# Fitting a nanobody to a ProQ/FinO family protein

How does a binder cover a nonpolar surface while accommodating the charges around it? This site on a ProQ/FinO family protein from Morganellaceae is mostly helical, and it mixes leucine, isoleucine, methionine and tryptophan with lysine, arginine and glutamate. All structures and outcomes here are computed predictions, untested by experiment.

Target sequence: MAKHWTIFNEPEAKPLMIGIKEVMIAEVKDKGLDIPESHIKQGLRSYISRKTYLKALTLGGNRFDMNGRPKGEITPQQQALAKQMLVEWAKKIAM

Starting nanobody: AVQLQASGGGFVQPGGSLRLSCAASGFTFSSRAMGWFRQAPGKEREFVSAIYFSSGSAYYADSVKGRFTISRDNSKNTVYLQMNSLRAEDTATYYCAAGLLMYKYDYAYEYWGQGTQVTVSS

Numbering runs sequentially along each chain, without an antibody scheme. Each candidate is built from and compared with the reference, the best design so far, which is initially the starting nanobody.

## Where CDR2 and CDR3 meet the helices

The first candidate combines Y52H, L100Q and Y103L, and its predicted affinity is far lower. In the reference, binder Tyr52 rests against target Met85 and Glu88, while binder Leu100 only grazes target Lys92. Binder Tyr103 lies against target Ile48 and Met85 and hydrogen-bonds to the Ile48 backbone. Leucine cannot make that side-chain bond, a plausible cost, but the candidate has no reliable pose and the mutations cannot be separated.

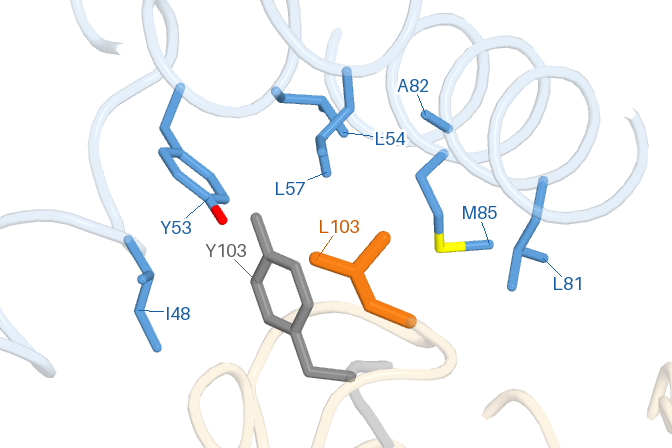
Y103L is shown near target Ile48, Leu54 and Met85, with the old side chain gray, the new one orange and target residues blue. In every panel, a dashed line is a polar contact in that particular model; a bond that most other predictions lack is treated as absent in the text.

Together, Y52F, F53G and Y105Q are predicted to boost binding. Binder Phe52 keeps the contacts with target Met85 and Glu88 and adds Gln84, suggesting that the ring suffices without its hydroxyl. Binder position 53 has no stable contact before or after. Binder Gln105 merely brushes target Ile18 and Arg63, where tyrosine leaned on Ile18, and binder Leu101 leaves target Ser49. These changes do not clearly explain the gain. All three mutations enter the reference.

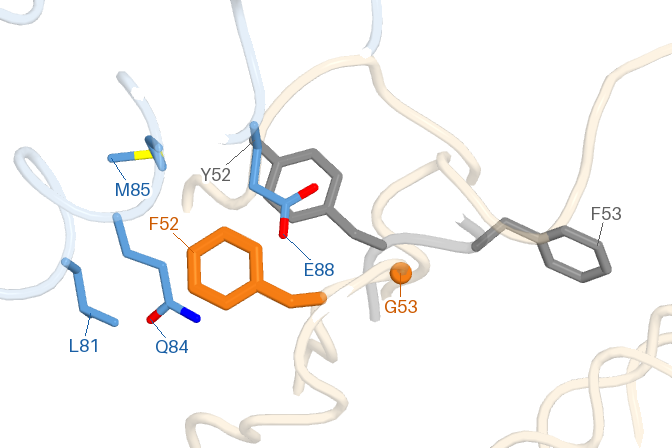
Y52F and F53G appear with target Leu81, Gln84, Met85 and Glu88.

## CDR3 beside target Lys21 and Ile48

With L101I, K104Y and Y107L, predicted binding is greatly reduced. Binder Tyr107 sits among target Lys21, Lys41, Leu44 and Ile48, where lysine's long carbon chain can also support a ring. Leucine retains only Ile48 of these, alongside a backbone hydrogen bond to target Arg45. Binder Ile101 keeps target Met85 but loses Leu54 and Trp89. Binder Asp106 loses its salt bridge to target Lys21, and binder Tyr103 its hydrogen bond. Binder Tyr104 trades target Ile18 for Gln78, Leu81 and a hydrogen bond to Arg63, apparently too little compensation.

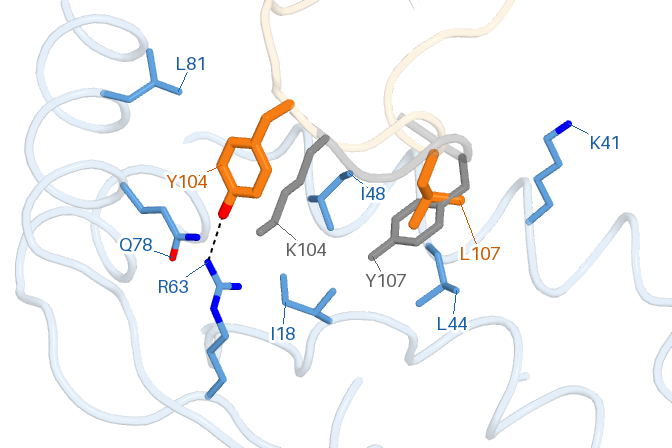
Y107L and K104Y are drawn with target Ile18, Leu44, Ile48, Arg63 and Leu81.

The set R32E, D106E and Y107H ranks far lower. Binder Arg32 has no lasting target contact, but the other mutations lengthen the acid paired with target Lys21 and put a smaller, more polar ring beside target Leu44 and Ile48. Either could spoil the fit, although no dependable complex emerges to show it.

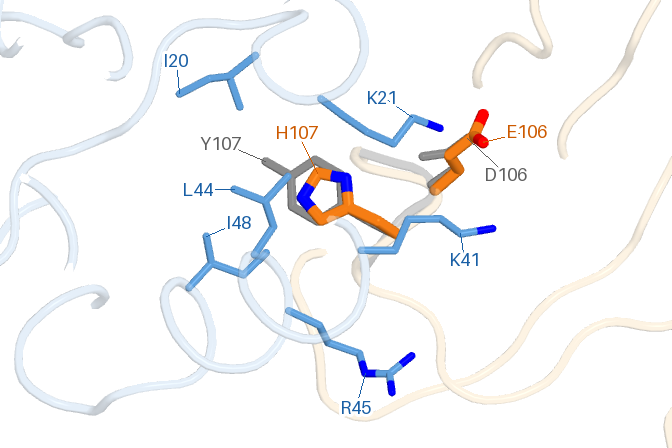
Y107H and D106E are laid onto the earlier design's pose near target Lys21, Leu44 and Ile48.

Combining R32W, Y107D and E110Y is predicted to be severely damaging. Binder Glu110 only skims target Arg45, so the likelier problem is replacing the well-packed binder Tyr107 with a short acid, which is costly to bury. This remains an inference, since the candidate cannot be placed with confidence.

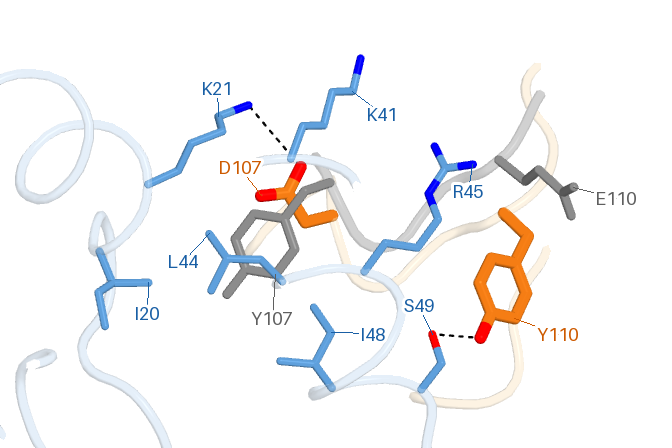
Y107D and E110Y are shown beside target Lys21, Leu44, Arg45 and Ile48.

## Side chains along CDR3

L101F alone is predicted to be advantageous and joins the reference. Binder Phe101 touches target Leu54, Met85 and Trp89, just as leucine does, so its broader ring probably fills this nonpolar patch better. The gain comes even though binder Phe52 loses target Gln84 and binder Tyr103 loses target Met85.

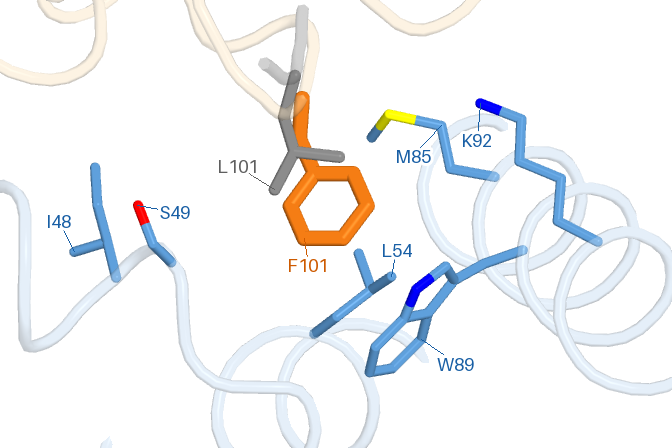
L101F is shown among target Leu54, Met85 and Trp89.

Y109Q is predicted to diminish binding sharply. Binder Tyr109 hardly reaches target Arg45, yet its replacement leaves no trustworthy pose. Target contacts do not explain this; the ring may support the shape of CDR3.

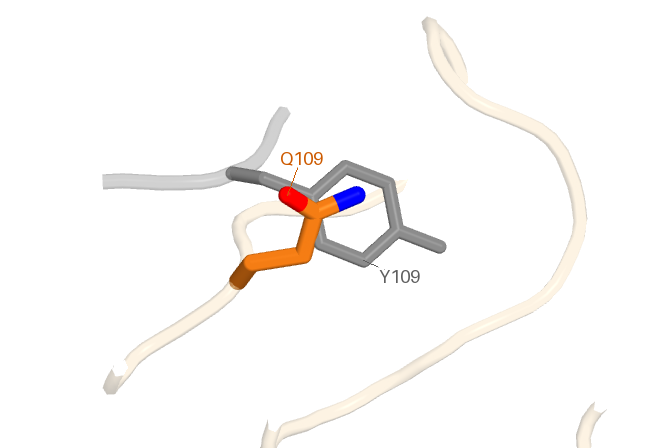
Y109Q appears with no target residue close enough to draw.

For Y107F, predicted affinity is lower. The binder ring still meets target Lys21, Leu44 and Ile48, but exchanges Lys41 for Ile20. Only the hydroxyl is removed, so it seems to contribute, perhaps by orienting the ring among its polar neighbors.

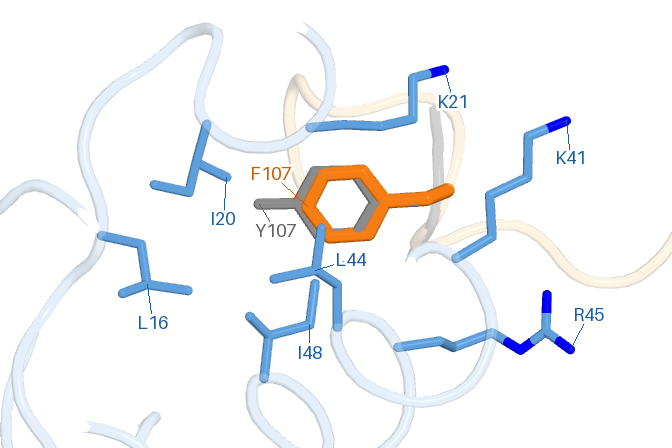
Y107F is drawn with target Ile20, Lys21, Lys41, Leu44 and Ile48.

A candidate carrying Y59N, F101Y and Y107I ranks lower. Binder Asn59 keeps target Leu81 but loses Gln77, and binder Tyr101 exchanges target Trp89 for Ser49. Binder Ile107 loses target Lys41, though its backbone bonds to target Arg45. Elsewhere, binder Tyr103 regains target Met85 and binder Lys104 leaves target Ile18. Thinner packing at the mutated positions may account for the decline.

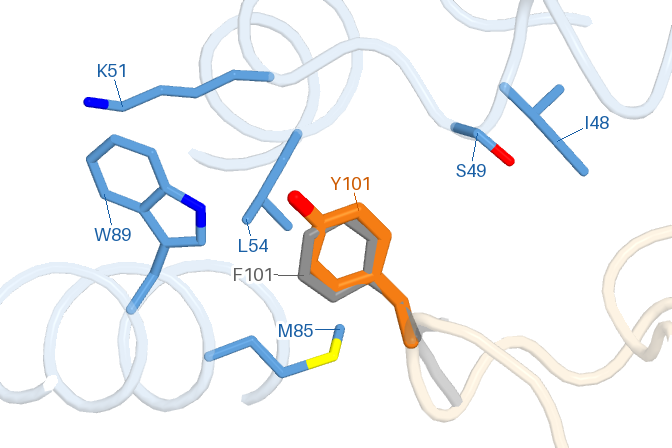
F101Y appears beside target Ser49, Leu54, Met85 and Trp89.

After F101S, Y107Q and A108S, predicted binding is much reduced, and no convincing pose remains. Binder Ala108 is only marginally in contact with target Arg45 and Ile48. The other mutations replace two rings with polar groups, probably giving up packing around both target Trp89 and target Leu44.

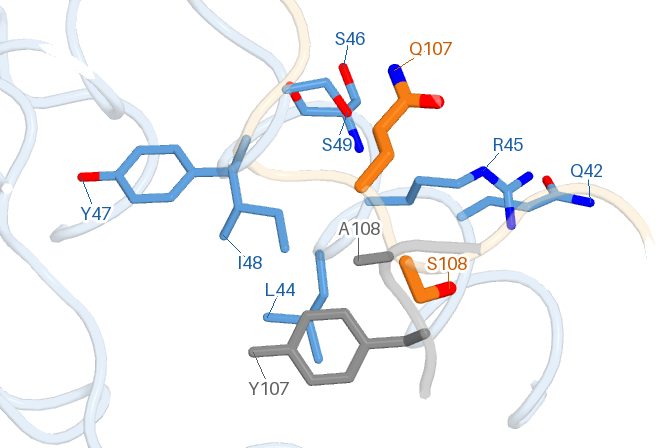
Y107Q and A108S are superimposed on the earlier design's pose near target Leu44, Arg45 and Ile48.

## Across the site, from target Glu88 to Lys21

S31I, G53A and D106E together give far lower predicted affinity. In the reference, binder Ser31 and Gly53 just reach target Lys92 and Glu88, respectively, while binder Asp106 pairs with target Lys21. Glutamate preserves the charge, but its extra methylene could misplace it. Without a credible pose or a single mutant, the cause stays open.

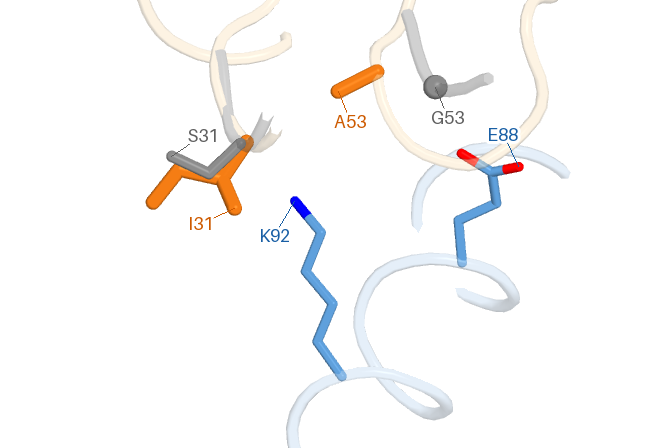
S31I and G53A are laid onto the earlier design's pose beside target Glu88 and Lys92.

The trio Y103A, D106E and Y107W is predicted to be highly damaging. Alanine removes a binder ring that contacts target Ile48, Tyr53 and Leu57, along with its hydrogen bond. The salt-bridging acid also grows, and tryptophan may be too bulky at binder position 107. The modelled placement is too uncertain to distinguish these explanations.

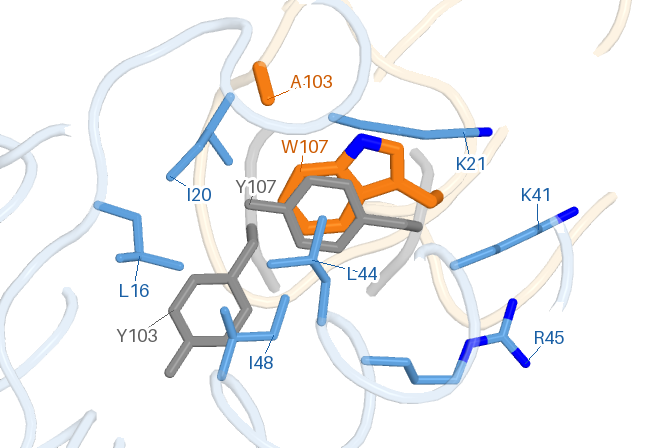
Y107W and Y103A are shown with target Lys21, Lys41, Leu44 and Ile48.

With F52I, F101Y and E110S, the candidate ranks far lower. It replaces the binder ring over target Met85 and Glu88 with a branched chain, adds a hydroxyl near target Leu54 and Trp89, and shortens the side chain now resting on target Arg45. Each could contribute, but no reliable pose shows how.

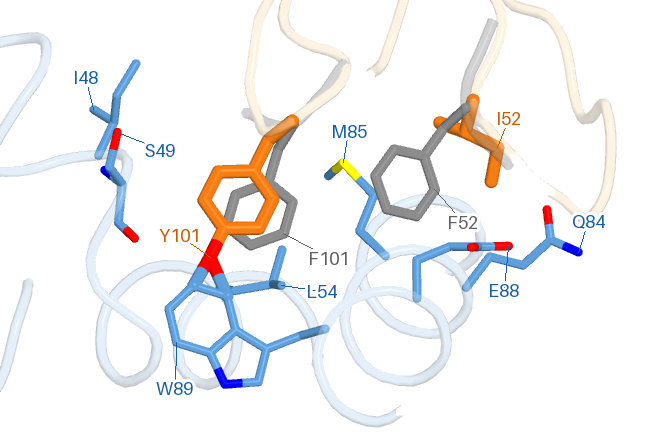
F101Y and F52I appear with target Leu54, Met85, Glu88 and Trp89.

G53V, F101L and M102P leave predicted binding essentially unchanged, so the reference stays. Binder Val53 makes no stable contact, Leu101 lacks the contact with target Trp89, and binder Pro102 keeps target Met85 but not Leu81. Binder Lys104 also leaves target Ile18. Gains may offset these losses: binder Tyr59 reaches target Gln84, binder Tyr103 reaches target Met85, and the backbone of binder Leu100 bonds to target Lys92.

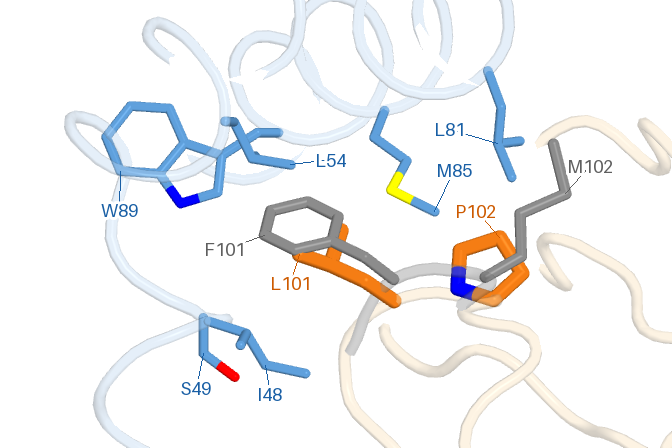
F101L and M102P are drawn near target Leu54, Leu81, Met85 and Trp89.

## Near target Ile18 and the Glu88 helix

Q105H is predicted to diminish binding greatly. Binder Gln105 lightly touches target Ile18 and Arg63, both in loops, whereas histidine settles against Ile18. The contacts do not explain the drop, and they show that closer packing need not rank higher.

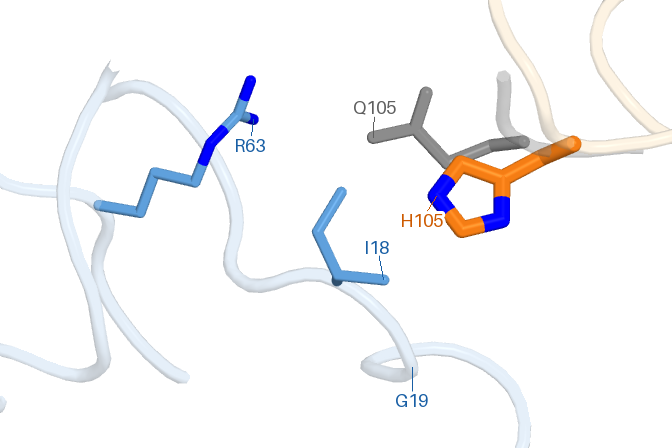
Q105H is shown with target Ile18, Gly19 and Arg63.

With G53R, Y59F and M102P, predicted binding is improved, and all three are kept. Where glycine scarcely reaches target Glu88, binder Arg53 lies against it, forms a salt bridge and adds hydrogen bonds involving each residue's backbone. Binder Phe59 retains target Leu81 but not Gln77, and binder Pro102 retains target Met85 but not Leu81. Binder Phe52 gains target Leu81 and Gln84, and binder Tyr103 trades target Leu57 for Met85. Binder Ser55 gives up its hydrogen bond to target Glu88, and binder Lys104 leaves target Ile18. The new charge pair is a likely contributor, though no candidate isolates it.

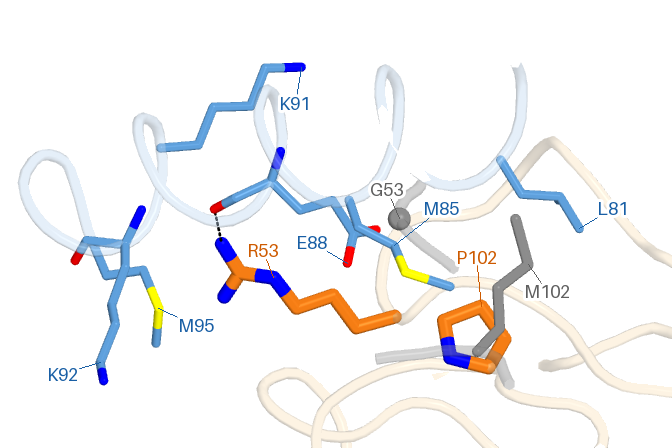
G53R and M102P appear with target Leu81, Met85, Glu88 and Lys92.

## The whole interface

This candidate is the best of the series and ranks far above the start. It carries Y52F, F53R, Y59F, L101F, M102P and Y105Q, and its interface is predicted with confidence, although binder framework Glu44 remains near the like-charged target Glu22.

Final sequence: AVQLQASGGGFVQPGGSLRLSCAASGFTFSSRAMGWFRQAPGKEREFVSAIFRSSGSAFYADSVKGRFTISRDNSKNTVYLQMNSLRAEDTATYYCAAGLFPYKQDYAYEYWGQGTQVTVSS

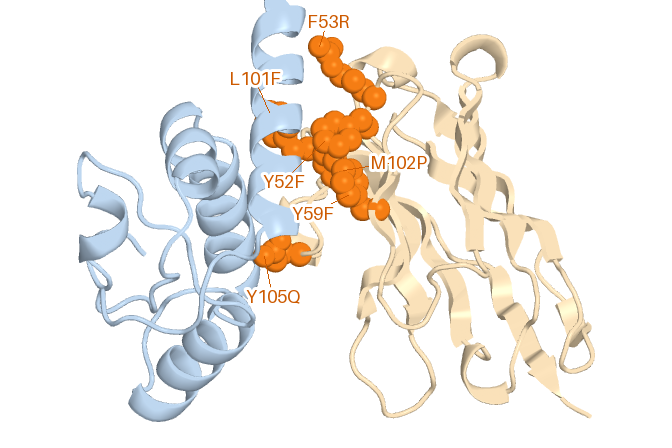
The final complex shows the target in pale blue and the binder in pale orange, with side chains that differ from the start as orange spheres.

The predictions favor aromatic rings on the target's helices: binder Phe52 and Phe101 around target Met85, binder Tyr103 bonded to the backbone of target Ile48, and binder Tyr107 among target Lys21, Lys41, Leu44 and Ile48. Single mutations support phenylalanine over leucine at binder position 101 and tyrosine over phenylalanine at 107. Complementary charges flank these rings, with binder Asp106 facing target Lys21 and binder Arg53 facing target Glu88, though both rest on evidence from combined mutations.

In the binder, the predictions argue against histidine at 105 and glutamine at 109, even though the residues they replace make little target contact. Every candidate that replaces binder Tyr103 or Tyr107, or lengthens Asp106, also ranks lower, so the predictions favor leaving those three in place.